Reshaping a nanobody against a bacterial response regulator

The surface this nanobody covered lay in the C-terminal part of a bacterial response regulator, where two helices flanked a short strand. It mixed nonpolar side chains with polar and charged ones. All structures and binding outcomes here were predicted by computer, and none was measured.

The target's sequence: MAVKRKKIVLIVDNNRDIRSYLRHLLQSSFDEYDLELFTEASSDTALKTIKEKNGAIDLVFTNIERPGIDGYTFIHAVKQKYPHISIIICSGSARRGDLEEMSQDNLIVGYIRKPIKDQVFISQVRSIFDAQNLVRIGFEKRDG

The starting nanobody: EVQLVESGGGLVQAGGSLRLSCVASGITIGFFPYAWYRQPPGNERDWVATILREVATYADSVKGRFTVSRDNAKNTLYLQMNSLEPEDTATYYCWDISDDIWGQGTLVTVSS

The predicted pose of the binder on its target:
Amino acid sequence: MAVKRKKIVLIVDNNRDIRSYLRHLLQSSFDEYDLELFTEASSDTALKTIKEKNGAIDLVFTNIERPGIDGYTFIHAVKQKYPHISIIICSGSARRGDLEEMSQDNLIVGYIRKPIKDQVFISQVRSIFDAQNLVRIGFEKRDG
Amino acid sequence: EVQLVESGGGLVQAGGSLRLSCVASGITIGFFPYAWYRQPPGNERDWVATILREVATYADSVKGRFTVSRDNAKNTLYLQMNSLEPEDTATYYCWDISDDIWGQGTLVTVSS
Repeated sequence: MAVKRKKIVLIVDNNRDIRSYLRHLLQSSFDEYDLELFTEASSDTALKTIKEKNGAIDLVFTNIERPGIDGYTFIHAVKQKYPHISIIICSGSARRGDLEEMSQDNLIVGYIRKPIKDQVFISQVRSIFDAQNLVRIGFEKRDG
Repeated sequence: EVQLVESGGGLVQAGGSLRLSCVASGITIGFFPYAWYRQPPGNERDWVATILREVATYADSVKGRFTVSRDNAKNTLYLQMNSLEPEDTATYYCWDISDDIWGQGTLVTVSS
């Protein structure tokens, strides 16, 4: 009996239907992992969740366009404290050039355009999980 | 206007090597995830390899023989294929996963 590798994922999007959709897509597409999933509607609650986990999160999926603290400000706040967390942006309107700059600054590892295509989402998450698994020996996991 | 163009395919004898290129225009490859797929004659498109930043992963059938790399100065993704086998015969495609853009493919034929 093999022990499944654990992945902790946080979904941040102000749209409840998107949070529900992405939760189900992750659960159905990555059953080879022991997934622990969190969903949050705002940057404030997402930052609280990350703090409560002491930054022990493998992947954050976040939109940009939302009320309150926007997604860009959220990403900077997260990466300032927890540079090890991988972040994917999901946006309908972000310019590729802005996303490229953030990637060069090591703020994000990918992006997904809305409307979300299942194959694109699954392939992107799988590539990130695979990359994490290969470098994990040198990277100690989130501190408890 | 946004394109991925594969090149470097051709006819090669078993045991040989080829290097495929995927040149992007209208976008910058950067550090975002890209993949190589292949479609053998008369059948389905199969995953070959993915690169995210500097980290590459490979299908079991090509592991140890194929290497993915990128050259951001040339805005180009590469697939180095060594120890080629007739089963590697396929049209090879590159895929910008994030923007869901496919190239048109380049044919590789490996003869025994």

Residues are numbered sequentially along each chain, not by an antibody scheme. Of the nanobody's three binding loops, CDR1 laid Phe32 between the target's Leu99 helix and Tyr111 strand, and CDR2 reached the other helix around Ile128. CDR3 presented aspartates to the target's Arg96, Arg113 and Lys117. Each variant was made from the running best, initially this starting nanobody, and compared with it.

V55I, in CDR2, left predicted binding about the same. Val55 had rested against the target's Ala131 and Leu134, whereas isoleucine met only Ala131. The extra carbon found no new partner, and the mutation was not kept.

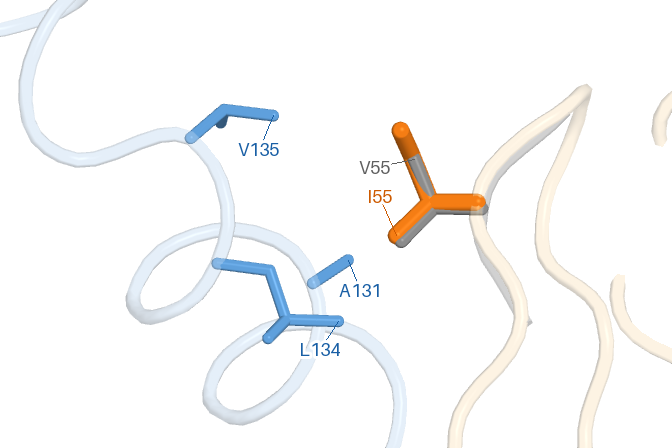
V55I, with the old side chain in gray, the new one in orange, and target residues Ala131, Leu134 and Val135 in blue. Throughout, dashed lines are the polar contacts of just the one model drawn; a bond that most other predictions lack is treated as absent in the text.

L52F, also in CDR2, made predicted binding far weaker. Leu52 had packed against the target's Ile128, and with phenylalanine the nanobody could not be placed reliably. A rigid ring may have been too bulky for this spot on the helix.

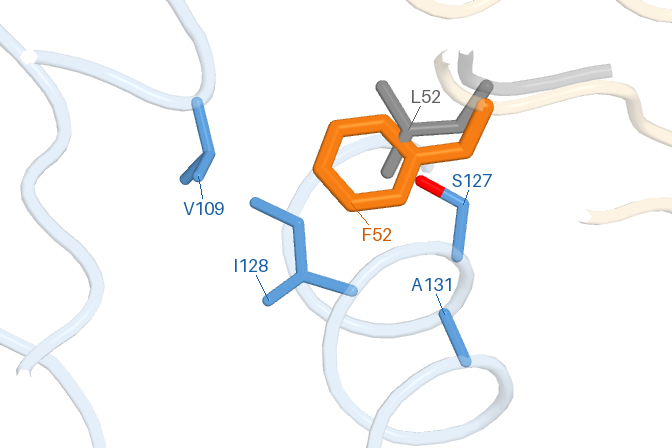
L52F beside the target's Val109, Ser127, Ile128 and Ala131.

T28S/D100E was strongly disfavored by the calculation. In CDR1, the backbone of Thr28 had hydrogen-bonded to the target's Arg96 and Glu100. In CDR3, Asp100 had formed a salt bridge with the target's Lys117 and touched Val120. Both mutations were conservative, yet no trustworthy complex emerged, and either could have been responsible.

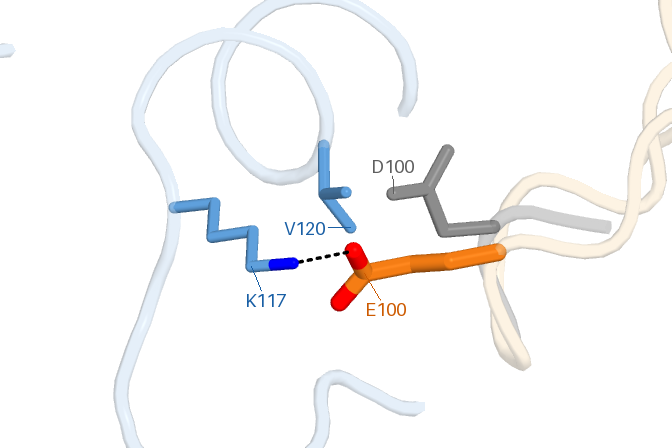
D100E with the target's Lys117 and Val120.

With V55T/A56R, in CDR2, computed binding went down. Thr55 kept valine's contact with the target's Ala131 but lost Leu134, which Arg56 only grazed, as alanine had. A hydroxyl may have suited this nonpolar patch poorly, though the arginine's effect could not be separated.

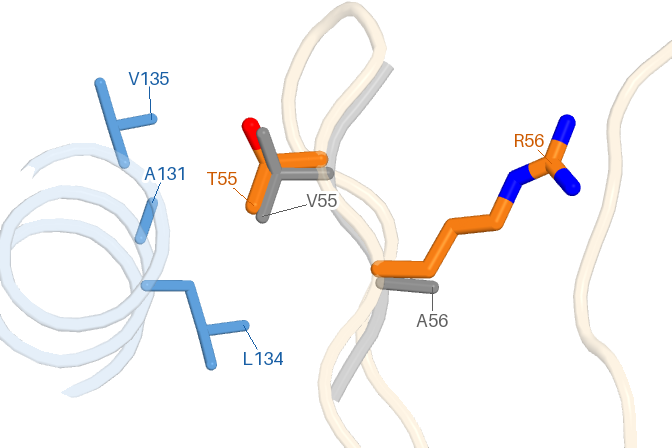
V55T/A56R near the target's Ala131, Leu134 and Val135.

F31Y/F32D, in CDR1, produced little change in predicted affinity, but the nanobody adopted a different pose. Phe31 had touched the target's Gln104, and Phe32 had covered its Leu99, Glu100, Ser103, Ile108, Gly110 and Tyr111. Now Tyr31 had no lasting partner, and Asp32 hydrogen-bonded to the target's Gln80. The tie therefore did not show that aspartate could fill the original site, and both phenylalanines stayed.

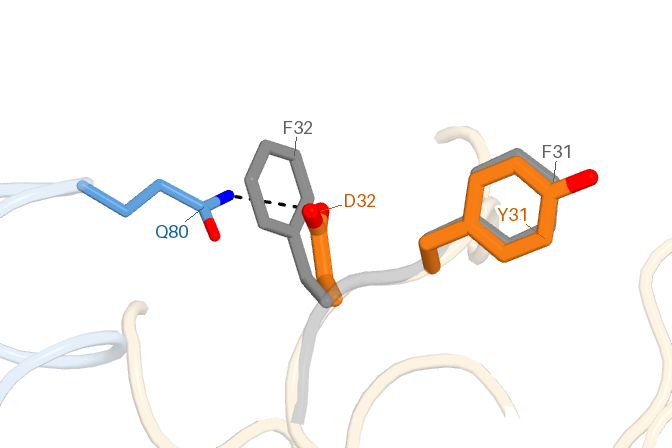
F31Y/F32D with the target's Gln80, the old binder laid onto the new pose.

T28K was computed to be roughly neutral and was set aside. The lysine retained the backbone hydrogen bond to the target's Arg96, and lay against Glu100 instead of bonding to it. Its positive charge produced no salt bridge with that glutamate.

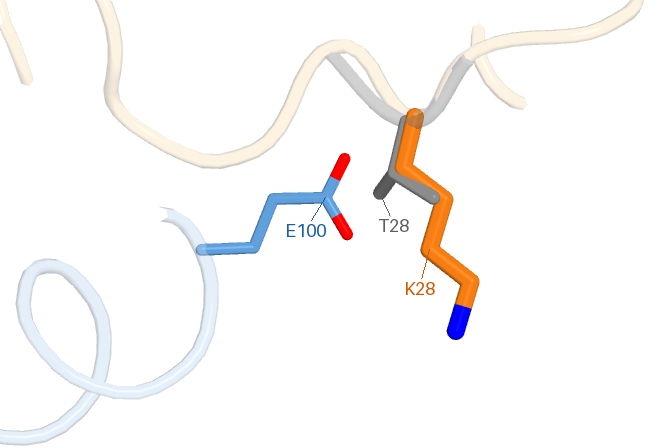
T28K next to the target's Glu100.

With T57I, in CDR2, predicted affinity rose. Thr57 had touched the target's Asp130 and Leu134, while isoleucine lay along Ser127, Asp130 and Ala131. A larger, wholly nonpolar side chain probably fitted this helix face better, even though the binder's Ile97 lost touch with the target's Ser123. This variant became the running best.

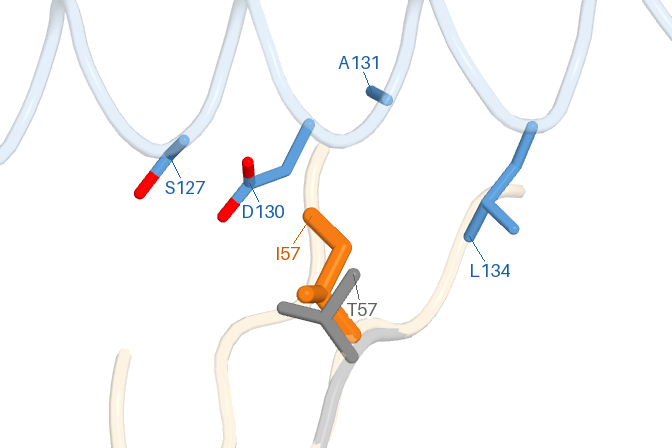
T57I with the target's Ser127, Asp130, Ala131 and Leu134.

Y34M, in CDR1, made predicted binding stronger and was carried forward too. Tyr34 by then only brushed the target's Arg96, and methionine made no consistent contact, so the benefit was probably indirect. The binder's Phe31 gained packing against the target's Glu100 and Ser103, plus a backbone hydrogen bond to Ser103. In exchange, the binder's Thr28 and Phe32 let go of the target's Arg96, and Pro33 let go of the target's Gln124, suggesting that the loop had resettled.

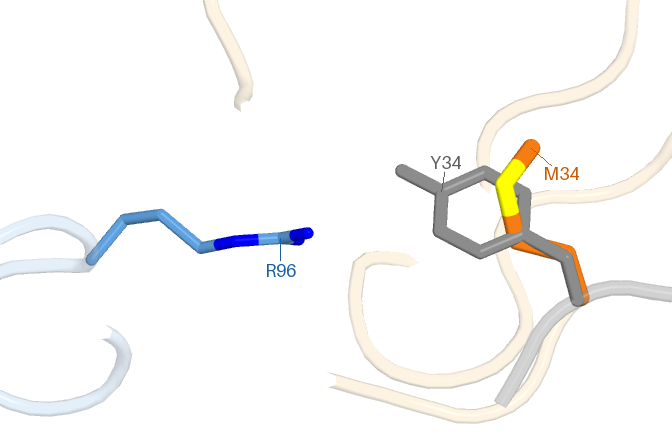
Y34M and the target's Arg96.

I27Q/F31K sent computed binding sharply down. In CDR1, Ile27 had leaned on the target's Arg96, and Phe31 on its Glu100, Ser103 and Gln104. The variant had no dependable placement, perhaps because two nonpolar packing groups became flexible, polar ones at once.

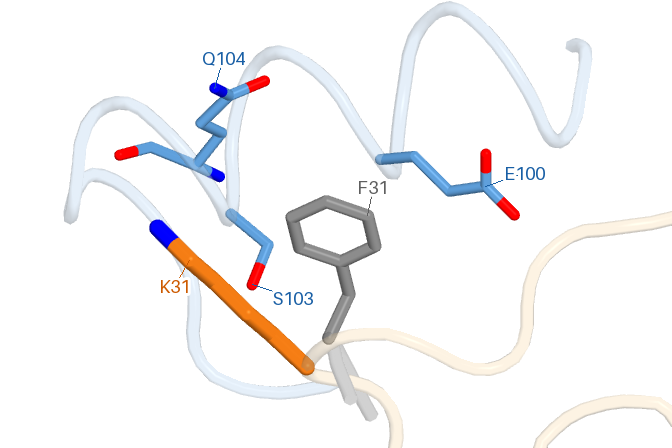
F31K, laid onto the earlier design's pose, with the target's Glu100, Ser103 and Gln104.

P33Q, in CDR1, was neither favored nor disfavored by the calculation. Proline had scarcely reached the target's Val109 and Gln124, whereas glutamine hydrogen-bonded to Ser127 and the backbone of Gln124. The binder's Ile57 also regained the target's Ser127, but Thr28 lost its bond to the target's Glu100. New hydrogen bonds replace bonds to water, which may have limited the gain.

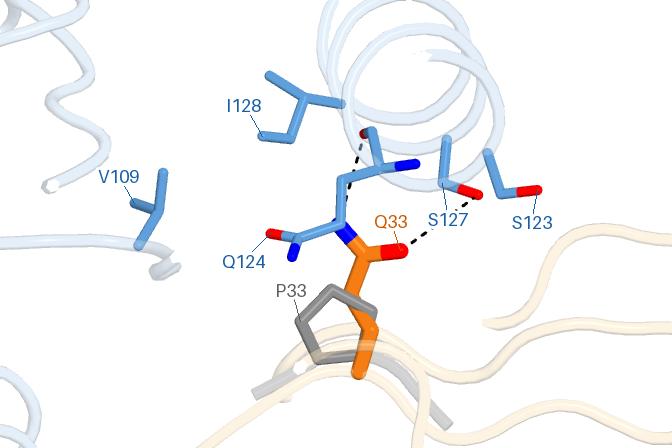
P33Q among the target's Val109, Gln124 and Ser127.

P33Q/E54Q likewise left predicted affinity about level. Gln33 made the same bonds, and CDR2 position 54 had no regular target partner as either glutamate or glutamine. Neither mutation was adopted.

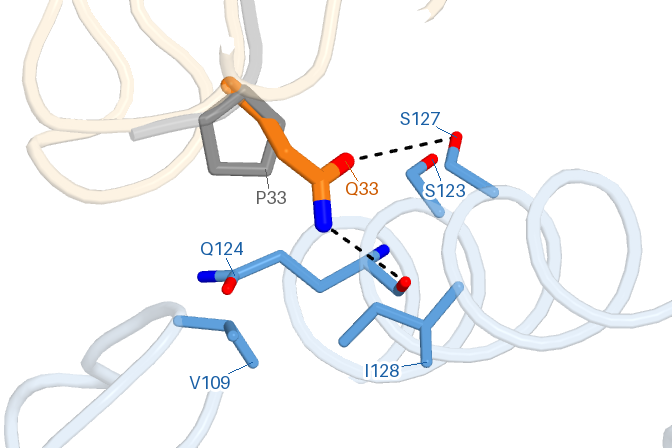
P33Q with the target's Ser123, Gln124, Ser127 and Ile128.

After T28M/I57T, computed binding was essentially unchanged. Met28 preserved the backbone hydrogen bond to the target's Glu100. Thr57 traded the target's Ala131 for Leu134, which the binder's Val55 also picked up. Undoing T57I might have been expected to hurt, and the contacts did not settle whether Met28 or the earlier Y34M compensated. The running best kept Thr28 and Ile57.

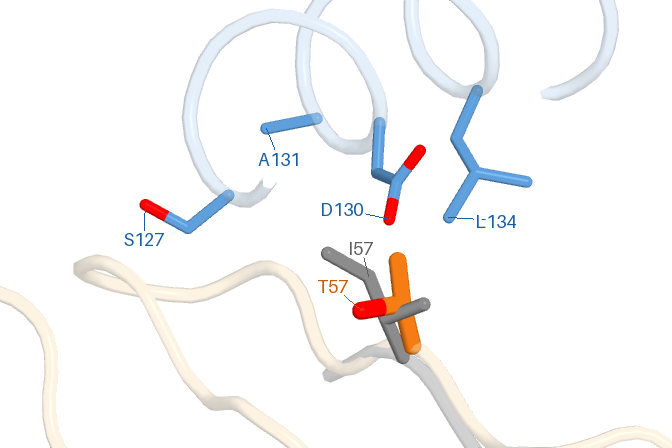
I57T beside the target's Ser127, Asp130, Ala131 and Leu134.

V55I, tried on the updated running best, again made no clear difference to predicted binding. This time isoleucine added the target's Leu134 to valine's contact with Ala131. That extra reach apparently mattered little, and valine remained.

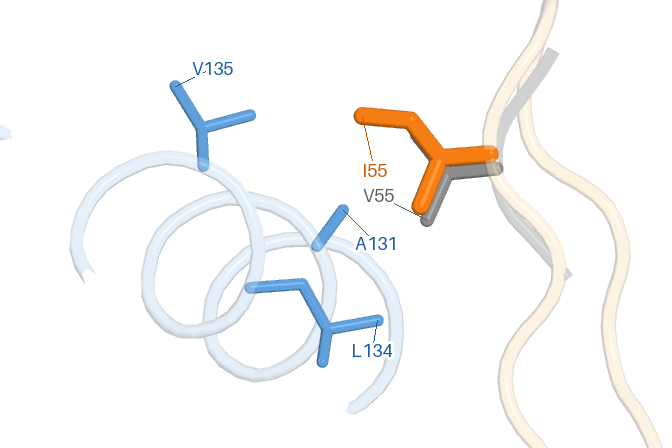
V55I with the target's Ala131, Leu134 and Val135.

S98K, in CDR3, was computed to be highly unfavorable. Ser98 had bridged the target's strand and helix, hydrogen-bonding to the Tyr111 backbone and to Gln124. Lysine still lay against Tyr111 but made neither bond, and the binder's Phe31 lost its hold on the target's Glu100 and Ser103. The site seemed to need a small polar group.

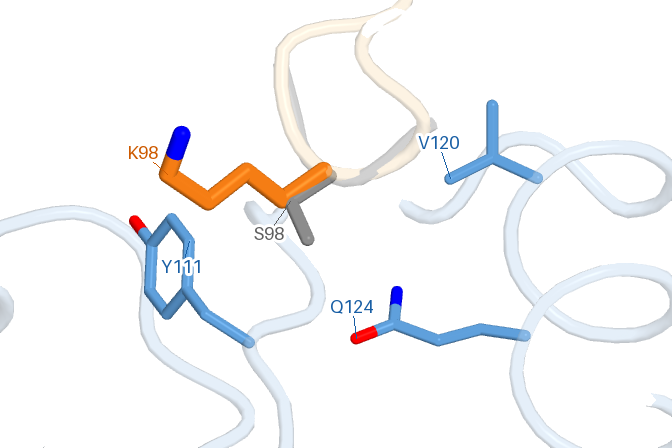
S98K among the target's Tyr111, Val120 and Gln124.

With I27D, in CDR1, predicted affinity fell. Like isoleucine, aspartate touched the target's Arg96, but it formed no salt bridge. The backbone bond of the binder's Thr28 switched from the target's Glu100 to Arg96, and Phe31 lost its contact with that glutamate and its bond to the target's Ser103. Nonpolar packing may have positioned the loop better.

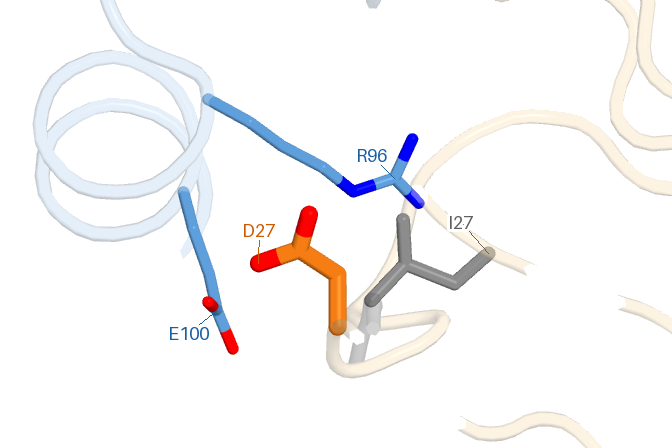
I27D near the target's Arg96 and Glu100.

L52I/D99N gave much weaker predicted binding. Ile52 still met the target's Ile128, as leucine had. In CDR3, Asn99 kept a hydrogen bond to the target's Tyr111 but lost aspartate's packing there and its salt bridges to Arg96 and Arg113. The binder's Phe31 also lost contacts. The missing charge was the likeliest cause, although neither mutation was tested alone.

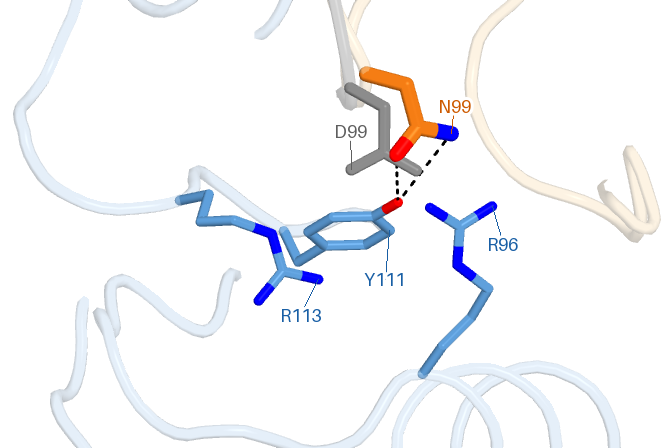
D99N with the target's Arg96, Tyr111 and Arg113.

R53K/D96Q was favored by the calculation and became the running best. In CDR2, Lys53 kept arginine's hydrogen bonds to the target's Asn106 and Ser103 backbone, dropping those to the Ser103 side chain and Ile108 backbone. In CDR3, Gln96 gave up aspartate's salt bridge with the target's Arg96 and only skimmed Tyr111. Meanwhile the binder's Leu52 and Asp100 gained packing against the target's Ser127 and Lys117, respectively, and its Thr28 lost the bond to the target's Glu100. These contacts did not readily explain the improvement, and neither mutation could be credited alone.

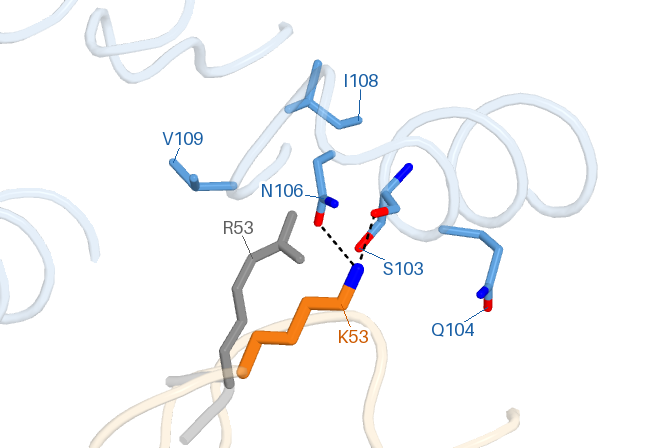
R53K beside the target's Ser103, Asn106 and Ile108.

The best design overall carried Y34M/R53K/T57I/D96Q. Its predicted binding was far stronger than the starting nanobody's, and its interface was modelled with confidence.

Its sequence: EVQLVESGGGLVQAGGSLRLSCVASGITIGFFPMAWYRQPPGNERDWVATILKEVAIYADSVKGRFTVSRDNAKNTLYLQMNSLEPEDTATYYCWQISDDIWGQGTLVTVSS

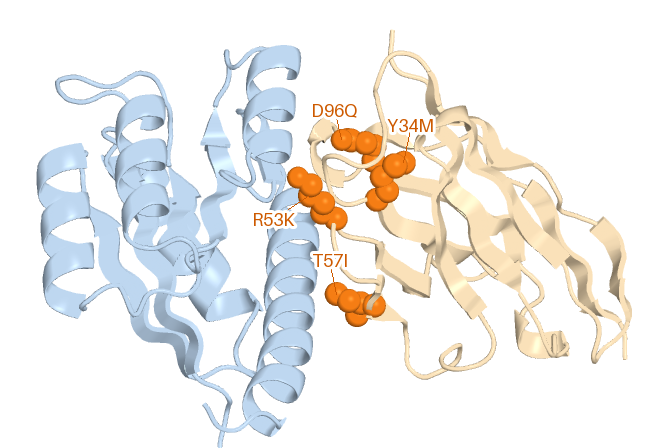
The final complex, with the target in pale blue, the binder in pale orange, and the side chains of Y34M/R53K/T57I/D96Q as orange spheres.

Against this target, the predictions favored nonpolar packing on both helices. In CDR1, that meant Ile27 against the target's Arg96, and the rings of Phe31 and Phe32 around its Glu100 and Ser103, with methionine preferred to tyrosine at binder position 34. In CDR2, it meant aliphatic Leu52, Val55 and Ile57 along the target's Ser127 to Ala131, with the binder's Lys53 donating hydrogen bonds nearby. Trp95 and Ile97 of CDR3 extended the packing but were never varied.

Elsewhere in CDR3, the predictions favored a small hydrogen-bonding Ser98, an acidic Asp99 between the target's Arg96 and Arg113, and Asp100 beside the target's Lys117. They argued against a ring at binder position 52, lysine at 98 and aspartate at 27, and, from paired mutations only, against neutralizing Asp99 or making both 27 and 31 polar. Extra hydrogen bonds at position 33 and extra bulk at 55 brought no predicted benefit.